# Fitting a minibinder to a Pseudomonas DUF6482 protein

How does a helical binder cover a surface that mixes greasy side chains with polar groups? Burying hydrocarbon is favorable, but a polar group stripped of water needs a new partner. This is the problem posed by our target, a DUF6482 family protein from an unclassified Pseudomonas. All structures and binding effects described here are computed, not measured.

Target sequence: MNKQELFHLAEQGSVDELNLLSLESGIYLLEIRTASHTSMLRNDQDKVMHLRSVEQARLLLEGLPPTPFFLVHASPYNEMCGLDDALQQPLRIPVSLEAWR

Starting binder, 69 residues in three helices: SLSEEEMKEILREIIVELIKKYLGPSPSMIEMVEKEMRKMSYEGLVLQLNWVIEEIIKIMRERRERENQ

Here is the predicted structure of the unmutated complex.
């Protein structure tokens, strides 16, 4: 979904969680979870949007209704474990959308 | 000497205090992350602490650079 669709869904109370996925490359992706679907935030060219930082994500989401927001790290150690990937779920760190305190 | 469980409790407390101080989530979300950390191994908590520190350093460096603009 794009930013405009995200804001419309959030205003309707239809967004359950936002997950900012921190990748090893220093790129962040925004995952949007609803009751029925999980989607990635996409740009106007329908490509998954690449964010540079947590602060860029907060600026992008300025004005969004209060929504649970998490920072999630894809750890290489979790990927190296192999067999029980569900038991190696990364910790979802809660983050305020209002970050300037 | 500290037991492994006592060391895990210390790590959980440190992670929570960093989250509260620098990341600013609501109290109910803090309770949720505390519950999730109780399921983590000692090694998992060490890795998460290192990662949380790295993310906080990035946030603070970026904020400082913007204030100097």
């Amino acid at each position: 979904m794009n930013k405009q669709e995200l804001f419309h869904l959030a205003e309707q109370g239809s967004v359950d969680e936002l997950n900012l996925l921190s990748l090893e490359s220093g790129i962040y992706l925004l995952e949007i979870r609803t009751a029925s679907h999980t989607s990635m935030l996409r740009n106007d060219q329908d490509k998954v949007m690449h964010l540079r930082s947590v602060e860029q994500a907060r600026l992008l989401l300025e004005g969004l209704p209060p929504t649970p927001f998490f920072l999630v790290h894809a750890s290489p150690y979790n990927e190296m474990c192999g067999l029980d990937d569900a038991l190696q779920q990364p910790l979802r760190i809660p983050v305020s959308l209002e970050a300037w305190r | 000497s500290l037991s492994e469980e006592e060391m895990k409790e210390i790590l959980r407390e440190i992670i929570v205090e960093l989250i509260k101080k620098y990341l600013g989530p609501s109290p109910s979300m803090i309770e949720m992350v505390e519950k999730e950390m109780r399921k983590m191994s000692y090694e998992g908590l060490v890795l998460q602490l290192n990662w949380v520190i790295e993310e906080i350093i990035k946030i603070m460096r970026e904020r400082r650079e913007r204030e100097n603009q």

Every mutation is in the binder, and each variant is compared with the template, the best design so far.

## 1. What does arginine 63 to glutamine do late in helix 3?

Result: Predicted binding is essentially unchanged. Arg63 only grazes the target's Trp100, while Gln63 rests against its Glu55, and binder Arg66 reaches target Leu59. These peripheral contacts seem to count for little, and the template stays.

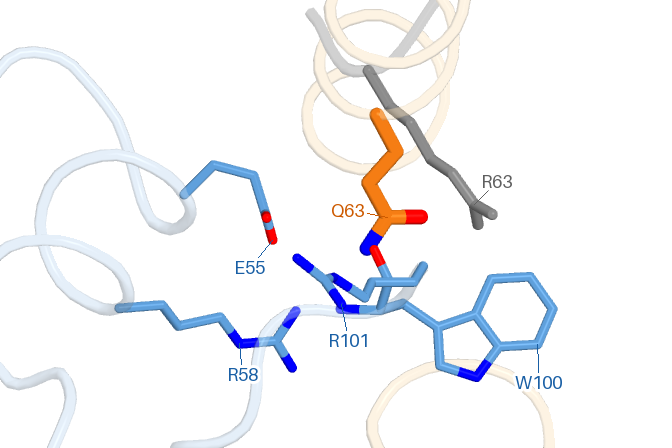
Arginine 63 (old, gray) to glutamine (new, orange), with target Glu55, Arg58, Trp100 and Arg101 in blue. In every panel, a dashed line is a polar contact in that particular model; the text counts only contacts that most of the models share.

## 2. How does glycine 24 to leucine suit the loop after helix 1?

Result: The variant is a poorer predicted binder and is dropped. Gly24 brushes target Ser96, and leucine adds only a glancing touch on Trp100. Meanwhile, binder Leu23 loses its backbone hydrogen bond to target Arg58, and binder Met40 leaves target Leu91. The turn may need glycine's backbone freedom.

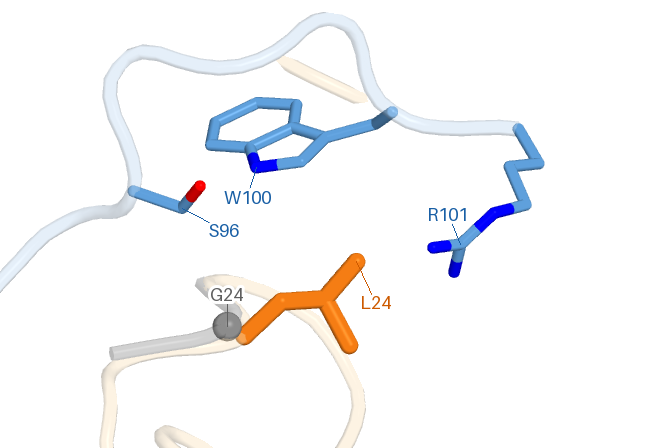
Glycine 24 to leucine, near target Ser96, Trp100 and Arg101.

## 3. What follows from leucine 47 to phenylalanine in helix 3?

Result: A predicted gain, making this the template. Leu47 lies against target Tyr77, whereas Phe47 meets His73, plausibly a good partner for a flat ring. Binder Arg66 also forms a salt bridge with target Glu55. The gain comes although binder Trp51 loses its hydrogen bond to His73 and binder Met29 leaves target Pro68.

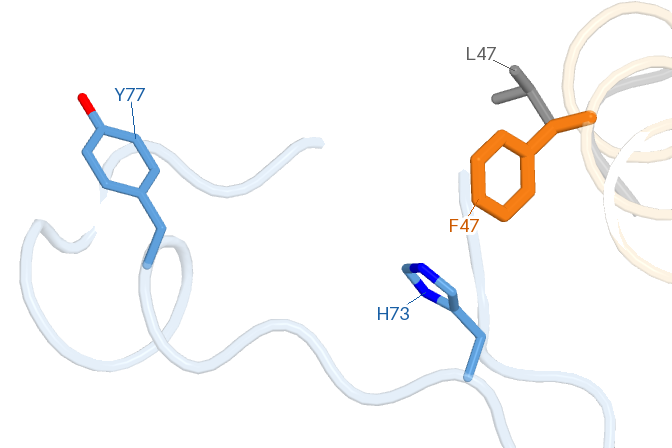
Leucine 47 to phenylalanine, with target His73 and Tyr77.

## 4. Does tyrosine 22 to arginine matter in helix 1?

Result: The prediction hardly moves, so Tyr22 stays. Neither side chain holds a steady target contact. Elsewhere, binder Met29 regains target Pro68, and binder Met40 and Gln48 reach target Gln89, without net benefit.

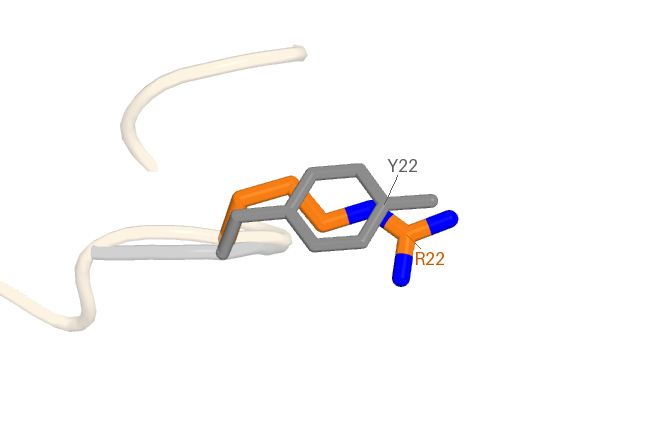
Tyrosine 22 to arginine, with no target residue near enough to draw.

## 5. How does valine 52 to threonine fare in helix 3?

Result: This is a better predicted binder and becomes the template. Threonine keeps valine's branched shape and its contact with target Ile93. Binder Glu36 now settles against target Leu91, and binder Phe47 and Gln48 against Pro90. A small repositioning may be responsible, though the contacts do not show why a hydroxyl helps.

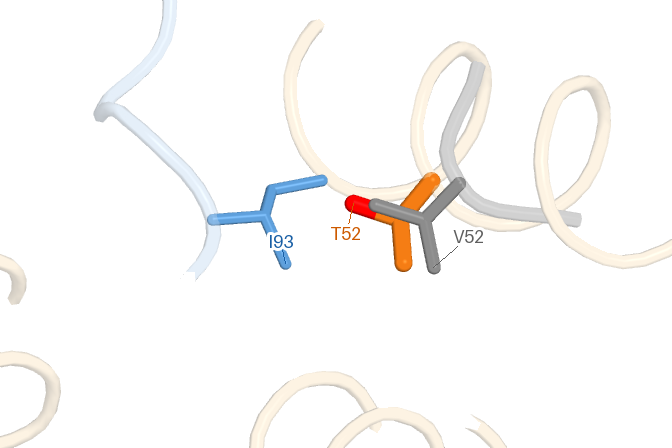
Valine 52 to threonine, beside target Ile93.

## 6. What about serine 41 to alanine together with lysine 58 to arginine?

Result: A large predicted loss, and the pair is discarded. In the template, Ser41 in the loop before helix 3 has no steady target contact, and Lys58 in that helix only skims target Ser22 and Tyr28. The variant cannot be placed reliably on the target, so contacts offer no explanation, and neither mutation can be singled out.

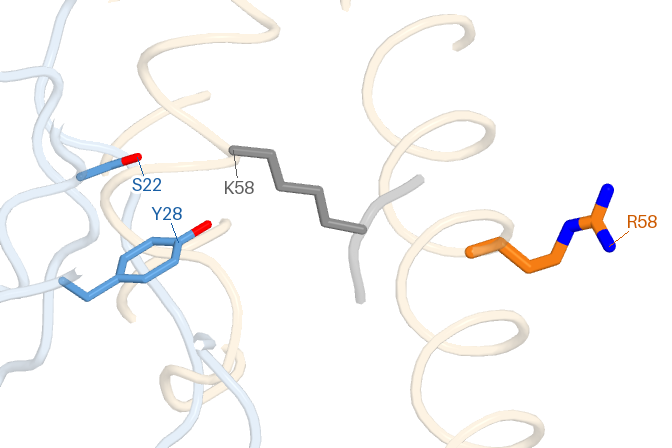
Lysine 58 to arginine, with the variant overlaid on the template's pose near target Ser22 and Tyr28.

## 7. What happens with phenylalanine 47 to leucine, now that Thr52 is present?

Result: The variant is a much poorer predicted binder. Leucine returns to target Tyr77, giving up His73 and Pro90. Binder Gln48 and Trp51 also lose Pro90, and binder Glu36 loses target Leu91. The ring appears to support a whole patch of packing, and Phe47 stays.

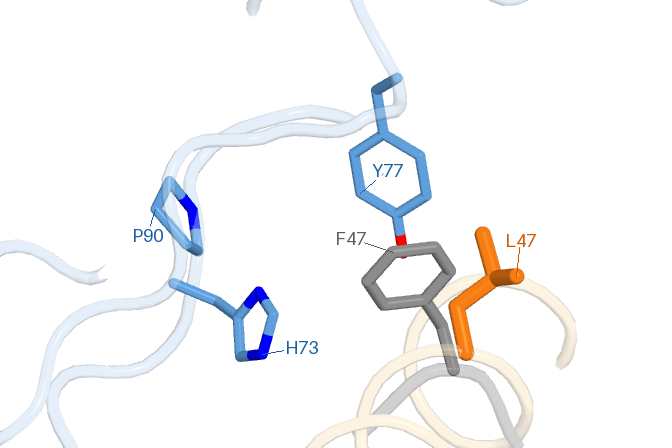
Phenylalanine 47 to leucine, among target His73, Tyr77 and Pro90.

## 8. What does glutamate 55 to glutamine change in helix 3?

Result: It brings a large predicted loss. Binder Glu55 hydrogen-bonds to target Ser22 and Tyr28 and lies against Tyr28 and Leu71. Glutamine keeps the Tyr28 bond and Leu71 contact but loses Ser22, while binder Glu36, Phe47 and Gln48 lose packing at target Pro90 and Leu91. A carboxylate probably serves two hydroxyls better than an amide can, so glutamate remains.

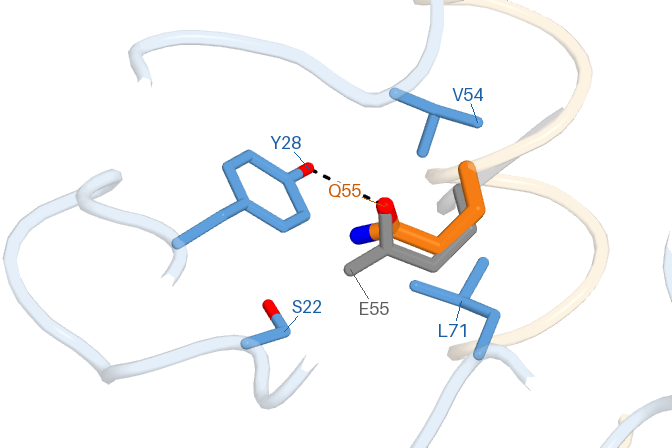
Glutamate 55 to glutamine, with target Ser22, Tyr28, Val54 and Leu71.

## 9. How does tryptophan 51 to tyrosine play out in helix 3?

Result: Tyrosine makes a far poorer predicted binder and is rejected. Trp51 spans target Leu71, Val72, His73, Pro90 and Ile93. The smaller ring retains the last three but misses the strand residues Leu71 and Val72, suggesting that the indole's breadth matters.

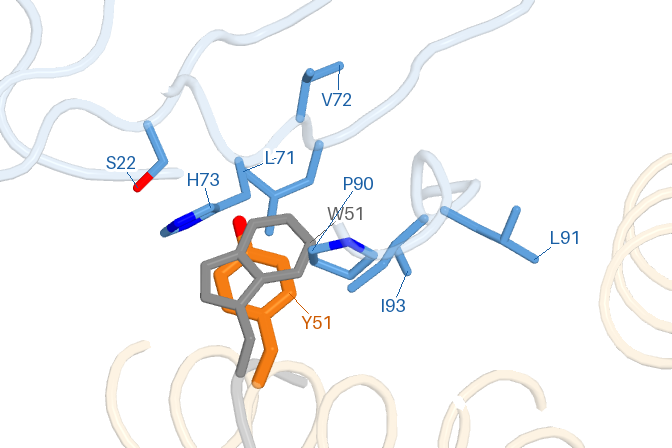
Tryptophan 51 to tyrosine, with target residues including Leu71, Val72, His73, Pro90 and Ile93.

## 10. And glutamate 55 to phenylalanine?

Result: The predicted loss is large, and the template stands. Phenylalanine lies against target Val54, Leu71 and Val95 but cannot bond to either hydroxyl. Binder Glu62 also trades its hydrogen bond with target Ser53 for one to the target's Glu55 backbone, and binder Arg66 approaches the like-charged target Arg58. As with glutamine, losing the carboxylate seems costly, even with new hydrophobic contacts.

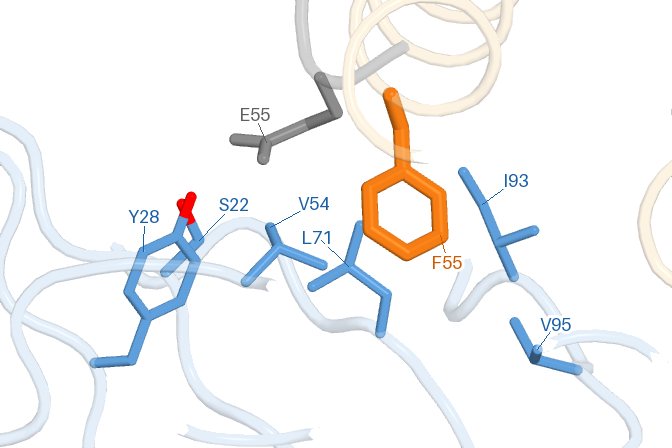
Glutamate 55 to phenylalanine, with target residues including Ser22, Tyr28, Val54, Leu71 and Val95.

## 11. What is the effect of glutamate 36 to serine in helix 2?

Result: A predicted loss, so Glu36 is kept. Glutamate rests on target Leu91, which serine scarcely reaches, and binder Phe47, Gln48 and Trp51 all lose target Pro90. Length likely matters here, since even a charged side chain offers methylene groups for packing.

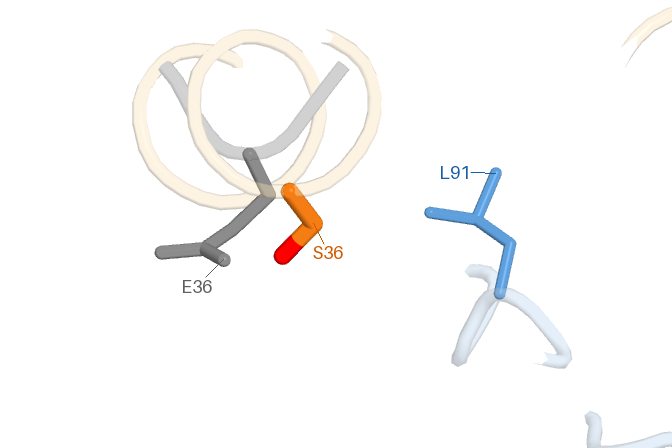
Glutamate 36 to serine, next to target Leu91.

## 12. What comes of leucine 23 to phenylalanine with glutamate 62 to aspartate?

Result: Together they give a better predicted binder, the new template. At the end of helix 1, Phe23 keeps leucine's contact with target Val95 and its backbone pairing with Ser96. It adds packing on Leu71 and Ile93 and restores the backbone hydrogen bond to Arg58.

In helix 3, Asp62 preserves the hydrogen bond to target Ser53 and packs there instead of on target Glu55, which binder Ile59 also leaves. Fuller hydrophobic coverage and a shorter acid near target Glu55 could each help, but neither mutation is tested alone.

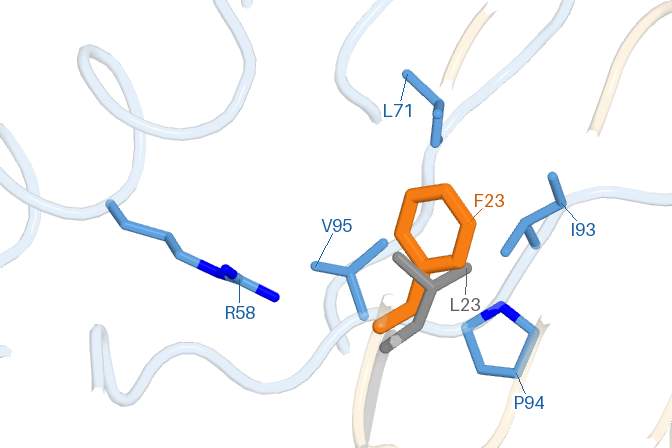
Leucine 23 to phenylalanine, with target Arg58, Leu71, Ile93, Pro94 and Val95.

## 13. Does glutamate 67 to alanine matter at the tip of helix 3?

Result: Predicted binding stays about level, and the template is retained. Neither residue touches the target consistently, so this charge seems dispensable.

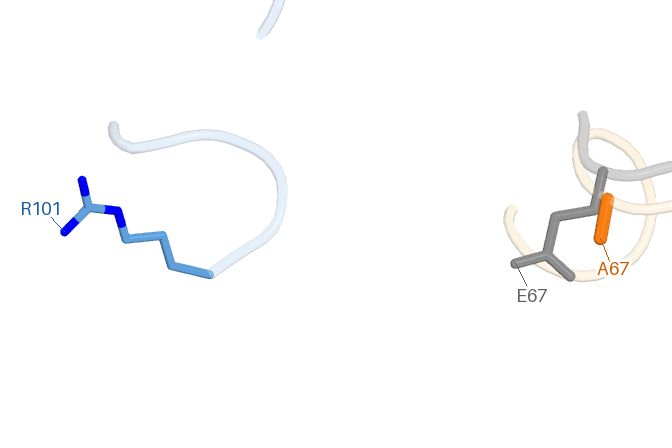
Glutamate 67 to alanine, near target Arg101.

## 14. How does methionine 32 to leucine affect helix 2?

Result: There is no clear predicted gain or loss, and Met32 stays. Methionine lies on target Phe70, while leucine makes no lasting contact. That touch appears to contribute little, perhaps because binder Met29 also covers Phe70.

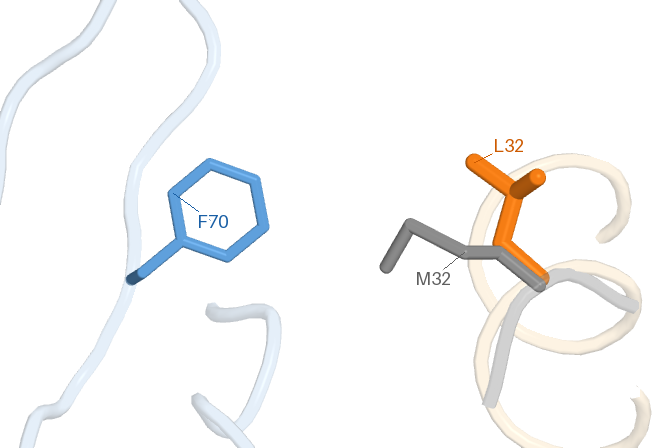
Methionine 32 to leucine, beside target Phe70.

## 15. What about glycine 24 to serine plus phenylalanine 47 to proline?

Result: The pair yields a poorer predicted binder and is set aside. Ser24 merely grazes target Ser96 and Trp100. Pro47 abandons target His73 and Pro90 and, lacking a backbone NH, may strain helix 3. Binder Glu55 and Ile59 also lose packing on target Tyr28 and Val54, respectively. Earlier variants show that both positions are sensitive, so either mutation could be responsible.

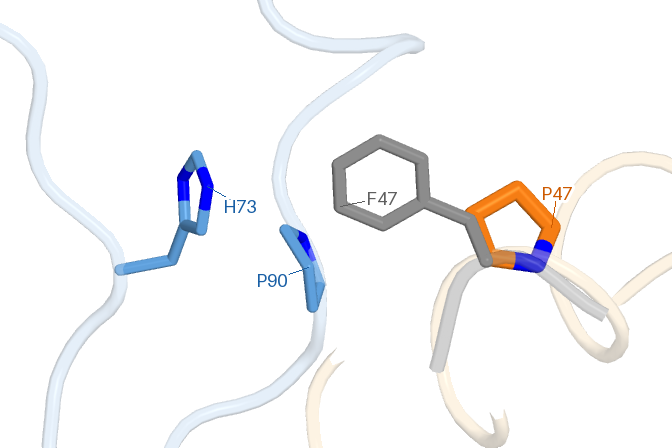
Phenylalanine 47 to proline, with target His73 and Pro90.

## 16. What does threonine 52 to tryptophan do?

Result: A large predicted loss leaves the template unchanged. Thr52 sits against target Ile93, whereas the tryptophan variant has no trustworthy bound arrangement to inspect. Since valine and threonine both fit, crowding by the indole is a reasonable guess.

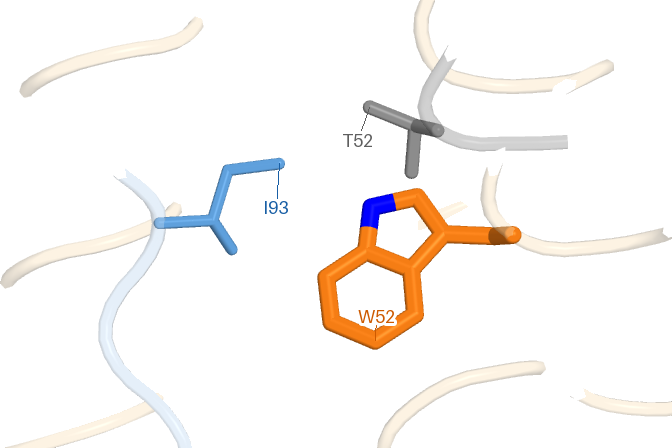
Threonine 52 to tryptophan, by target Ile93.

## What does this target want?

The best design is variant 12, carrying Phe23, Phe47, Thr52 and Asp62. It is a far better predicted binder than the start, with a confidently modelled interface.

Final sequence: SLSEEEMKEILREIIVELIKKYFGPSPSMIEMVEKEMRKMSYEGLVFQLNWTIEEIIKIMRDRRERENQ

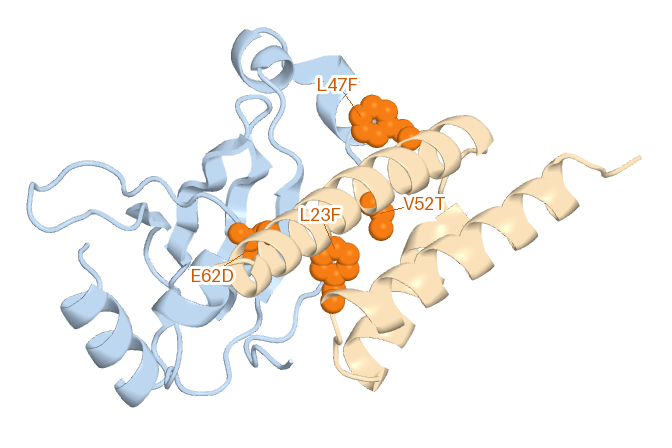
The final complex, with the target pale blue, the binder pale orange and side chains that differ from the start as orange spheres.

The predictions favor broad rings on the target's hydrophobic strand and loop: binder Trp51 across Leu71, Val72, His73, Pro90 and Ile93, and binder Phe47 against His73 and Pro90. Binder position 52 suits a small branched residue on target Ile93, with threonine the best tried, and position 36 suits a side chain long enough to reach target Leu91.

Among polar contacts, they favor the carboxylate of binder Glu55 bridging target Ser22 and Tyr28. Binder Phe23, on target Leu71, Ile93 and Val95, and Asp62, bonded to target Ser53, are supported only as a pair.

The substitutions tried at binder positions 22, 32, 63 and 67 make little difference. The predictions argue against shrinking the rings at 47 and 51, removing the acid at 55, shortening 36, adding bulk at 24 or 52, and combining Ala41 with Arg58 in the binder.